Student: The target is a 4-phosphopantetheinyl transferase family protein from Myxococcia.

Target sequence: MIGNDVVDLGDPESRAEGRHPRFDERVFDEAERALIEASGQPERIRWLLWAAKESAYKAARKADPRTVFAPSRFHTERCADAWLTVGIGDRRFRVDVVMGAGHLHAVARGAADPPAAVHSAVARLPALATGSEAVRQLAIARLSRLLAVAPEELAIRREGRIPALWLRGSRSPADLSLSHHGRFVAFACRLP

Starting binder: MDKEELLESFKKIKKAENPKEFKKALRDFDMWAYDVLENFLKDPEISESEKEAFKKEFKEMLEEIEELIDKFIEKYPDFDFF

A model of the two together, with the target as the first chain:
Amino acid sequence: MIGNDVVDLGDPESRAEGRHPRFDERVFDEAERALIEASGQPERIRWLLWAAKESAYKAARKADPRTVFAPSRFHTERCADAWLTVGIGDRRFRVDVVMGAGHLHAVARGAADPPAAVHSAVARLPALATGSEAVRQLAIARLSRLLAVAPEELAIRREGRIPALWLRGSRSPADLSLSHHGRFVAFACRLP
Amino acid sequence: MDKEELLESFKKIKKAENPKEFKKALRDFDMWAYDVLENFLKDPEISESEKEAFKKEFKEMLEEIEELIDKFIEKYPDFDFF
């Protein structure tokens, strides 16, 4: 199961004045808050930990649709510069993080799942495009090249509440996650 | 937060006019909702009948939210709410 989350660090929602005053208390445990406070770049670490929880939630709910987004219940059990382990109950997720200019991108997979066949990308949102349109086009462009098919042979449409990949009218077994925030769109996909 | 703030958060979900606002309101609600419920149920100064009444109200809010999610998904089939 795969999840992803992109954060635009320059978006008004990512700034201190756009946060609830008790945001850190509600989202993060004591160890996580200590990581934020100890950092030379606390805003980057705050959103890194947030994106890790969000991406892990997206992966978790595919396995259990009753999973709710309650960030305080997703705990960082290990944090390194480029990856984390996030736990909820007895389930564990490996989250890989890429820091970009003004954004970050987290990709979560089950901790026991091999990293092979995971593909991801981030792009800026084009002028005049919606986030949904742009992220689908990004995913189709990258996946059509990886699968060696024409882009017209791929479609992304919802199966229930989850985006799914369709190849020539049939449901692909690929596991797809889409994300959009501010000026950025991102996807992650695990191929079988 | 407290029960009153949770109810205001629920009202924001109901007032949402576009899928971006709806998604944000859902996430804000989910962030606080279960902590508010747990703190209410742990409070020794709140009666068992009040606790049961709030559990019922909370369940009803969740049921209404599920209906709104389905409505928004139907209206905006290409938008990614999750």
């Amino acid at each position: 199961m795969i999840g992803n989350d992109v954060v635009d660090l320059g978006d008004p929602e990512s700034r201190a004045e756009g946060r609830h005053p008790r945001f850190d208390e509600r989202v993060f445990d004591e160890a996580e808050r200590a990581l934020i406070e100890a950092s030379g770049q606390p805003e980057r670490i705050r959103w890194l930990l947030w994106a890790a929880k969000e991406s892990a939630y997206k992966a978790a709910r595919k396995a259990d649709p009753r999973t709710v987004f309650a960030p305080s219940r997703f705990h960082t059990e290990r944090c390194a510069d480029a990856w984390l382990t996030v736990g909820i109950g007895d389930r564990r997720f490996r989250v890989d993080v890429v820091m970009g200019a003004g954004h970050l991108h987290a990709v979560a997979r089950g901790a026991a799942d091999p990293p092979a066949a995971v593909h991801s990308a981030v792009a800026r949102l084009p002028a005049l495009a919606t986030g949904s349109e742009a992220v689908r086009q990004l995913a189709i462009a990258r996946l059509s090249r990886l699968l060696a098919v024409a882009p017209e042979e791929l479609a992304i449409r919802r199966e229930g509440r989850i985006p799914a990949l369709w190849l020539r009218g049939s449901r692909s077994p690929a596991d797809l996650s889409l994300s959009h925030h501010g000026r950025f769109v991102a996807f992650a996909c695990r191929l079988p | 937060m407290d029960k009153e703030e949770l109810l205001e958060s629920f009202k924001k979900i109901k007032k949402a006019e576009n899928p971006k606002e709806f998604k944000k309101a859902l996430r804000d609600f989910d962030m606080w909702a279960y902590d508010v419920l747990e703190n209410f149920l742990k409070d020794p100064e709140i009666s068992e009948s009040e606790k049961e009444a709030f559990k019922k109200e909370f369940k009803e809010m969740l049921e209404e939210i599920e209906e709104l999610i389905d409505k928004f998904i139907e209206k905006y089939p290409d938008f990614d709410f999750f």

Every structure and binding effect discussed here is predicted by computation, not measured.

What happens when the binder takes p.Lys23Arg, p.Asp30His, p.Tyr34Phe and p.Phe79Tyr?

Tutor: Lys23 has no steady partner. Asp30 rests on target Phe69, Tyr34 on target Val68 and Arg73, and Phe79's backbone hydrogen-bonds to target Arg158. Predicted affinity is higher, making this mutant the running best. Arg23 grazes target His180, Phe34 leaves target Arg73, and the other contacts persist. No single swap can take the credit.

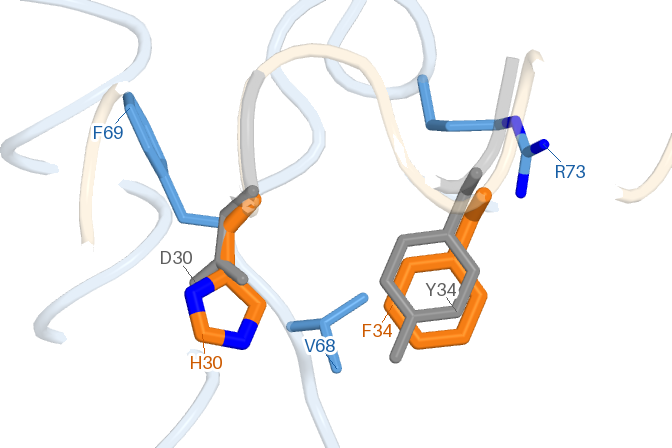
Swaps p.Tyr34Phe and p.Asp30His beside target Val68, Phe69 and Arg73, with old side chains gray, new ones orange and target residues blue. Only one of the repeated predictions is pictured each time, with dashes for its possible hydrogen bonds; a bond that most other predictions lack is treated as absent in the text.

Student: And p.Arg27Trp, in the second helix?

Tutor: Arg27 forms a salt bridge with target Glu54 and touches target Phe69. The swap is computed to be unfavorable. Tryptophan lies against target Tyr57 and Phe69, while binder Arg23 comes near target Lys58, a like charge. The bulky ring may unsettle its neighbors.

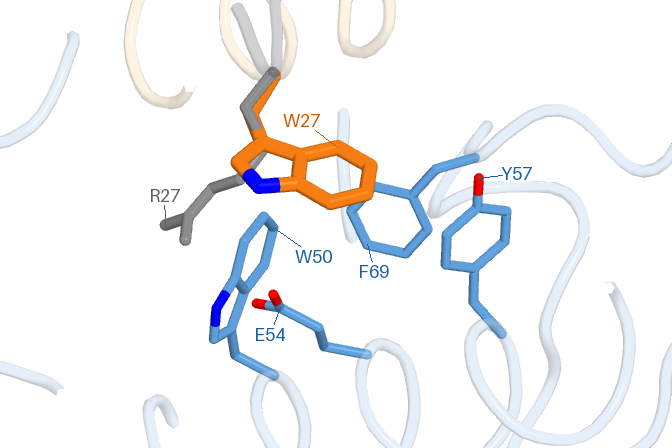
Swap p.Arg27Trp with target Trp50, Glu54, Tyr57 and Phe69.

Student: What about p.Glu38Asp with p.Ile73Tyr?

Tutor: Glu38 pairs with target Arg73; Ile73, in the third helix, leans on target Arg158 and Arg161. Predicted affinity is higher, so both swaps join the running best. Each keeps its partners, and binder Asp80 gains bonds to target Ser132 and Arg136. An aromatic face plausibly suits the flat, charged ends of arginines.

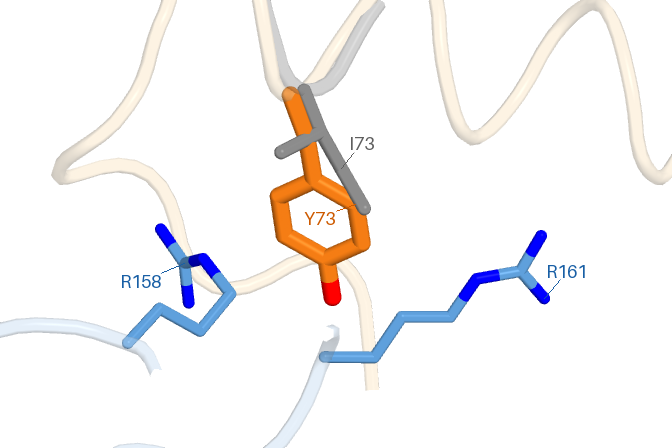
Swap p.Ile73Tyr with target Arg158 and Arg161.

Student: Next, p.Glu66Lys and p.Tyr79Arg?

Tutor: Glu66 makes a salt bridge and backbone hydrogen bond with target Arg161; Tyr79's backbone binds target Arg158. Predicted affinity is far lower. Arg79 keeps its bond, but Lys66 and binder Asp70 both lose target Arg161. Added positive charge probably clashes with this arginine-rich patch.

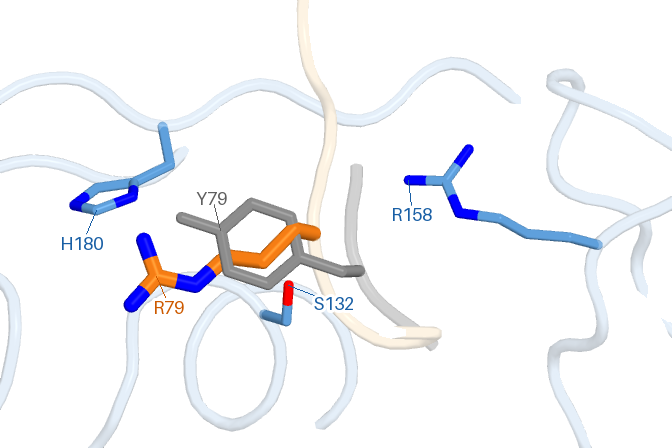
Swap p.Tyr79Arg with target Ser132, Arg158 and His180.

Student: How does p.Arg23Ile fare?

Tutor: In the running best, Arg23 lies against target His180 and hydrogen-bonds to its backbone. This swap is computed to be strongly unfavorable. Isoleucine finds no lasting partner, presumably lacking both the reach and the hydrogen-bond donors.

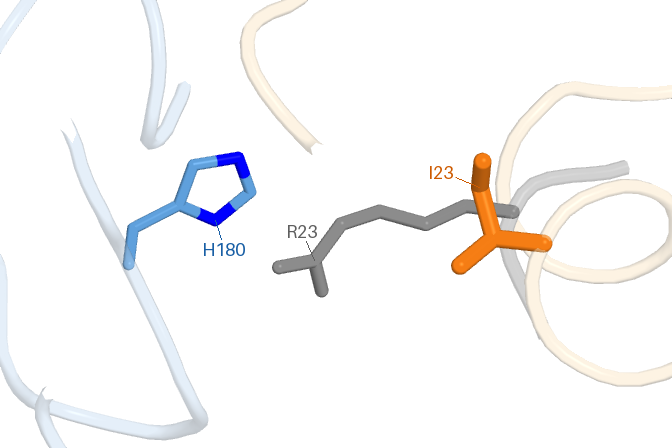
Swap p.Arg23Ile with target His180.

Student: Suppose we combine p.Met1Gln, p.Glu5Asp, p.Arg23Met and p.Pro77Ile?

Tutor: Met1 is free of the target. Glu5 binds target His20 and Arg22, Arg23 holds target His180, and Pro77's backbone binds target Arg158. The mutant's predicted affinity is much lower. Gln1 stays free and Ile77 keeps its bond, but Asp5 only brushes target Arg26 and Met23 loses its partner. Losing arginine is a likely contributor, though not isolated here.

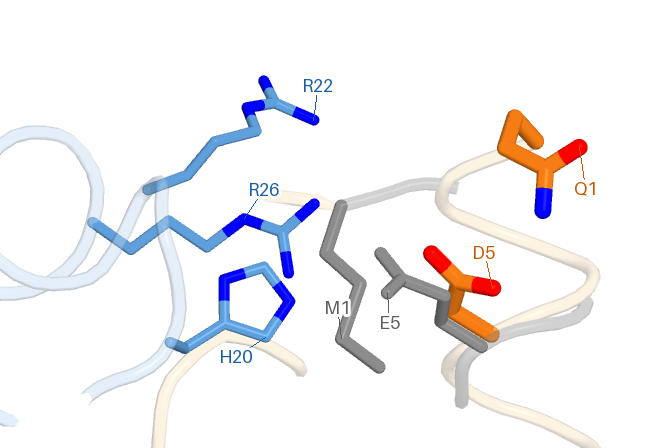
Swaps p.Glu5Asp and p.Met1Gln with target His20, Arg22 and Arg26.

Student: And p.Tyr73Gln with p.Tyr79Thr?

Tutor: Tyr73 spans target Arg158 and Arg161, while Tyr79 binds target Arg158 through its backbone. The pair is computed to be unfavorable. Thr79 retains that bond, but Gln73 touches only target Arg158, perhaps being too narrow to cover both arginines.

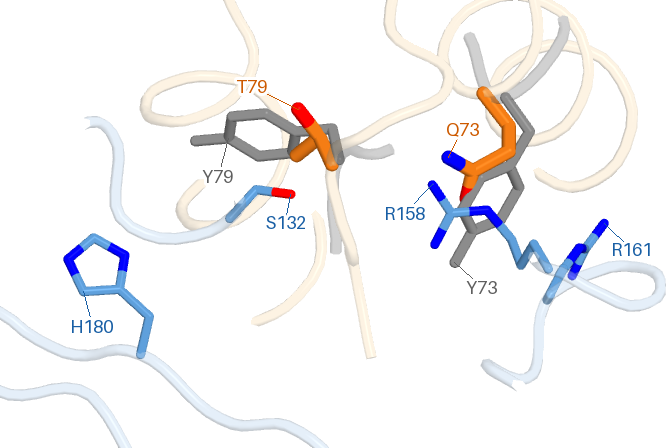
Swaps p.Tyr73Gln and p.Tyr79Thr with target Ser132, Arg158, Arg161 and His180.

Student: What does p.Tyr79Phe do alone?

Tutor: It removes a hydroxyl from a loop residue whose backbone binds target Arg158. Predicted affinity is far lower. That bond survives, yet binder Arg23, Asp78 and Asp80 lose hydrogen bonds to the target. Tyrosine may help position the loop, but its own contacts don't explain the drop.

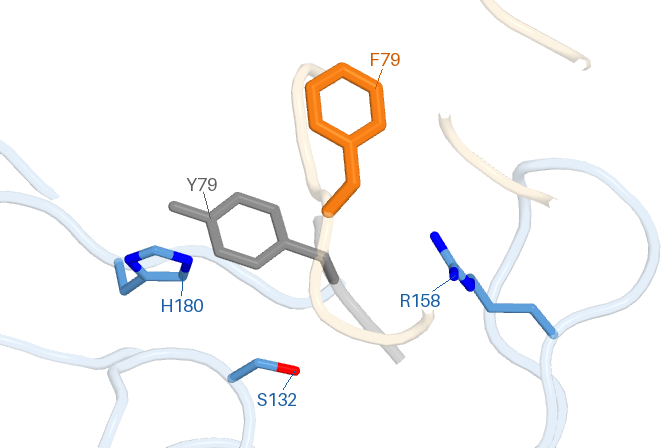
Swap p.Tyr79Phe with target Ser132, Arg158 and His180.

Student: How about p.Arg23Met with p.Tyr76Trp?

Tutor: Arg23 grips target His180, and Tyr76 just skims target Arg158. Together the swaps are computed to be very unfavorable. Trp76 remains marginal, while Met23 again has no steady partner, suggesting that length without polar groups is not enough.

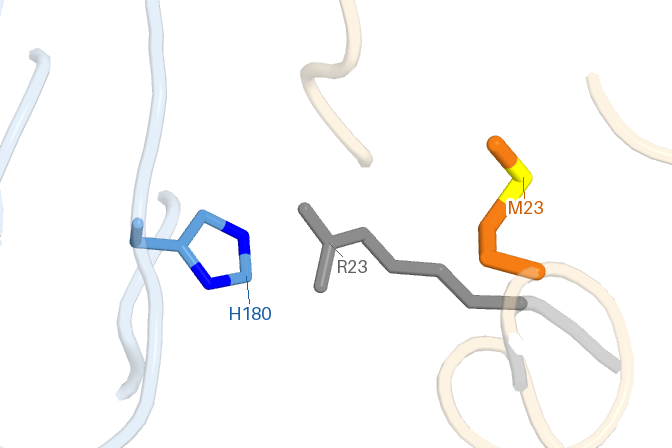
Swap p.Arg23Met with target His180.

Student: And p.Arg27Lys?

Tutor: Arg27 now rests on target Trp50 and pairs with target Glu54. Predicted affinity is about the same, so the running best stands. Lysine keeps the packing without the salt bridge, which therefore seems dispensable.

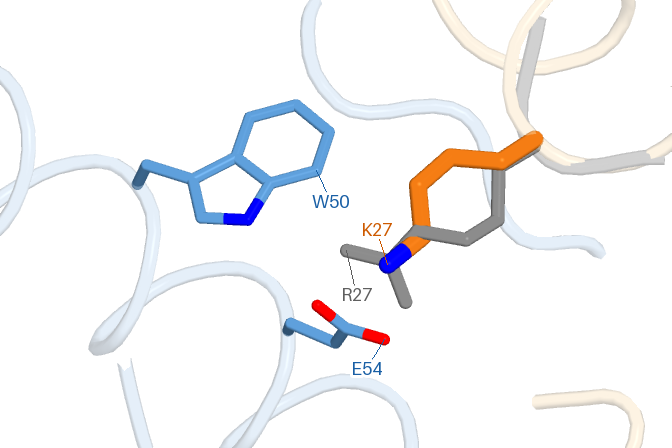
Swap p.Arg27Lys with target Trp50 and Glu54.

Student: What about p.Tyr73Ile by itself?

Tutor: Tyr73 covers target Arg158 and Arg161. Restoring isoleucine is computed to be unfavorable. It reaches only target Arg161, supporting the idea that the broad ring helps by spanning both.

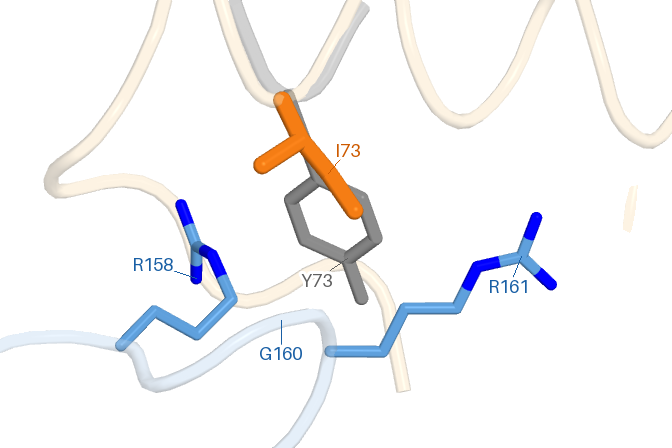
Swap p.Tyr73Ile with target Arg158, Gly160 and Arg161.

Student: Then p.His30Leu and p.Asp80Arg?

Tutor: His30 sits on target Phe69. Asp80 hydrogen-bonds to target Ser132 and pairs with target Arg136 and Arg158. Predicted affinity is much lower, and the binder shifts position. Leu30 hardly meets target Phe69 and Pro71, while Arg80 pairs with target Asp5 and Glu54. Charge reversal probably drives the loop from its old partners, and new salt bridges don't compensate.

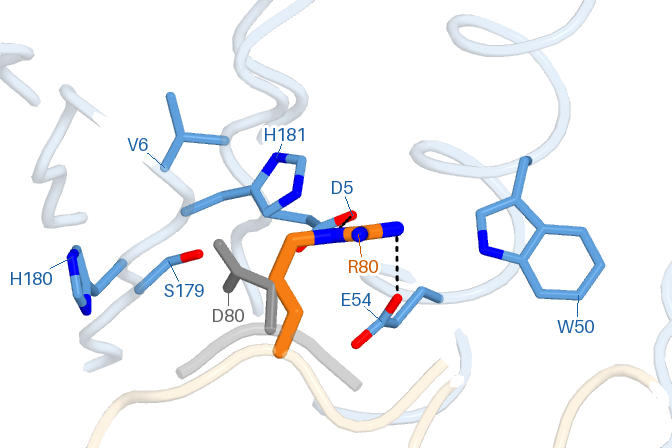
Swap p.Asp80Arg, with the old binder laid onto the new pose, near target Asp5, Glu54 and His181.

Student: What follows from p.Arg23Ala with p.Glu66Asn?

Tutor: Arg23 binds target His180, and Glu66 binds target Arg161. This mutant has lower predicted affinity. Ala23 loses contact; Asn66 still hydrogen-bonds to target Arg161 but cannot form a salt bridge. Either loss could matter.

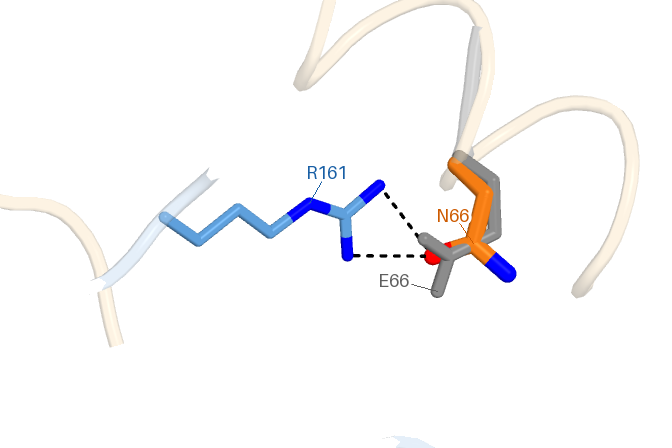
Swap p.Glu66Asn with target Arg161.

Student: And p.Arg23Lys, p.Met31Gln, p.Phe34Glu and p.Asp35Ser together?

Tutor: On the target, Arg23 holds His180; Met31 touches Phe23, Val27 and Trp50; Phe34 touches Val68, Ala70 and Arg73; and Asp35 pairs with Arg26. The combination is computed to be unfavorable. Lys23 merely grazes target His180, and Gln31 and Glu34 each lose a target valine. Glu34 gains a salt bridge to target Arg73, and Ser35 bonds to target Arg26's backbone. Lost hydrophobic packing may contribute.

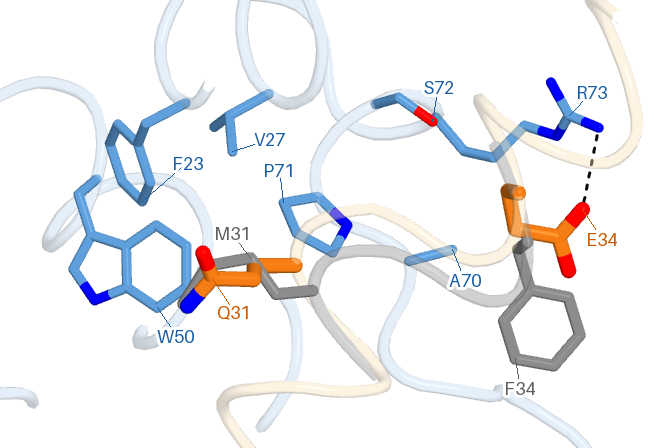
Swaps p.Met31Gln and p.Phe34Glu with target Phe23, Val27, Trp50, Ala70 and Arg73.

Student: What about p.Trp32Gln?

Tutor: Trp32, in the second helix, presses on target His20, Phe23 and Arg26. Predicted affinity is far higher, and this becomes the running best. Gln32 touches only target Arg26, but binder Glu5 and Met31 settle against target His20, and binder Arg23 adds a hydrogen bond to target His180. The large ring may have obstructed a closer fit.

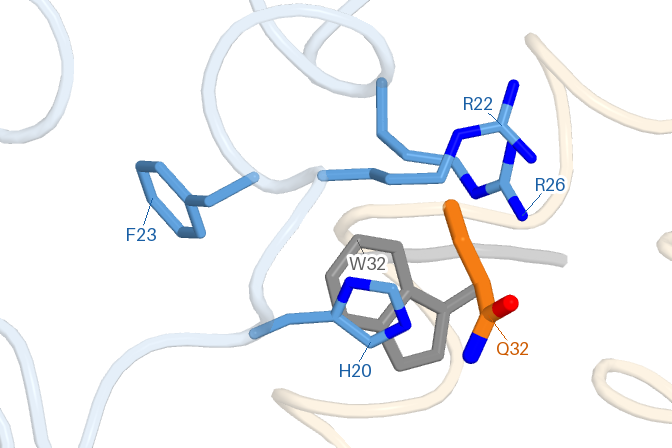
Swap p.Trp32Gln with target His20, Arg22, Phe23 and Arg26.

Student: And p.Met1Ser with p.Asp35Ser?

Tutor: Met1 has no regular partner, and Asp35 lies against target Arg26. The computed effect is neutral, so neither is kept. Ser1 stays free, while Ser35 preserves the packing and adds a backbone hydrogen bond with target Ser72. Both positions seem tolerant.

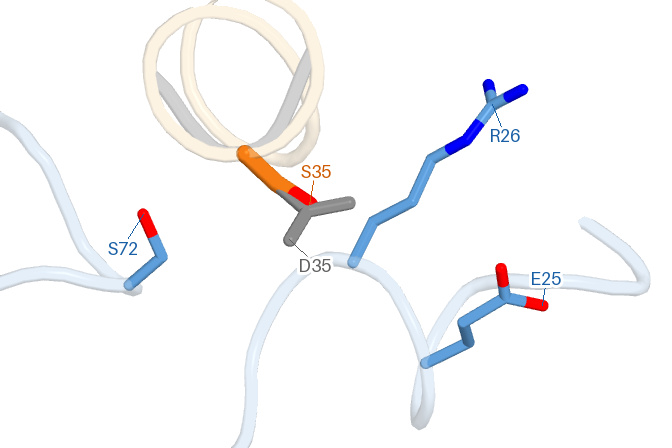
Swap p.Asp35Ser with target Glu25, Arg26 and Ser72.

Student: How do p.Arg27Lys and p.Leu62His fare?

Tutor: Arg27 rests on target Trp50, and Leu62 brushes target Val68. Predicted affinity is essentially unchanged, and the running best stays. Both new residues keep those contacts, while gains and losses elsewhere may cancel.

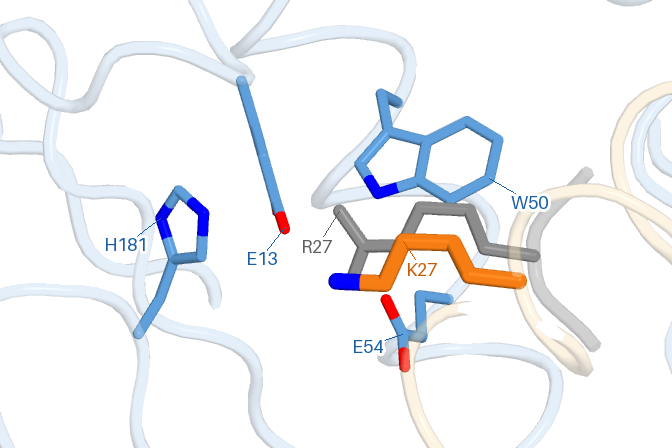
Swap p.Arg27Lys with target Glu13, Trp50, Glu54 and His181.

Student: Which design is best overall?

Tutor: The one carrying p.Lys23Arg, p.Asp30His, p.Trp32Gln, p.Tyr34Phe, p.Glu38Asp, p.Ile73Tyr and p.Phe79Tyr. Its predicted affinity is far higher than the starting binder's, and its interface is modelled with confidence.

Final sequence: MDKEELLESFKKIKKAENPKEFRKALRDFHMQAFDVLDNFLKDPEISESEKEAFKKEFKEMLEEIEELIDKFYEKYPDYDFF

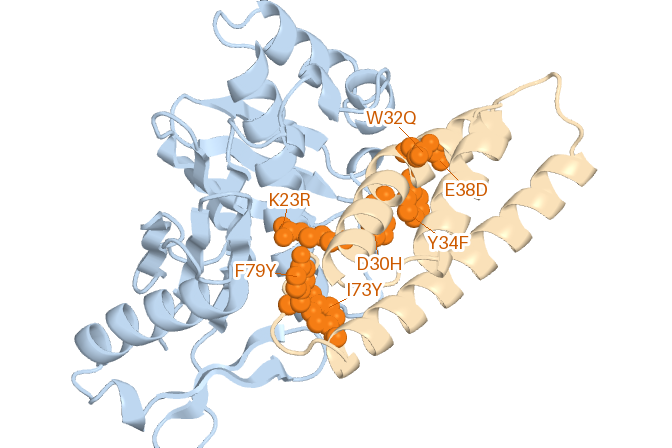
The final complex, with the target pale blue, the binder pale orange and side chains that differ from the start as orange spheres.

Student: So what does this target want from a binder?

Tutor: The predictions favor arginine at binder position 23 to reach target His180, tyrosine at 73 across target Arg158 and Arg161, and tyrosine over phenylalanine at 79, for unclear reasons. They prefer glutamine to tryptophan at 32, and accept arginine or lysine at 27 against target Trp50.

With less direct evidence, they favor packing from binder His30, Met31 and Phe34 on target Phe69, Trp50 and Val68, respectively. They also favor acids facing the target's arginines: binder Asp2 and Glu5 at Arg22 and Arg26, Asp38 at Arg73, Glu66 and Asp70 at Arg161, and Asp78 at Arg136.

They argue against nonpolar residues at binder position 23, tryptophan at 27 or 32 and, judging from combined swaps, positive charge at 66, 79 or 80.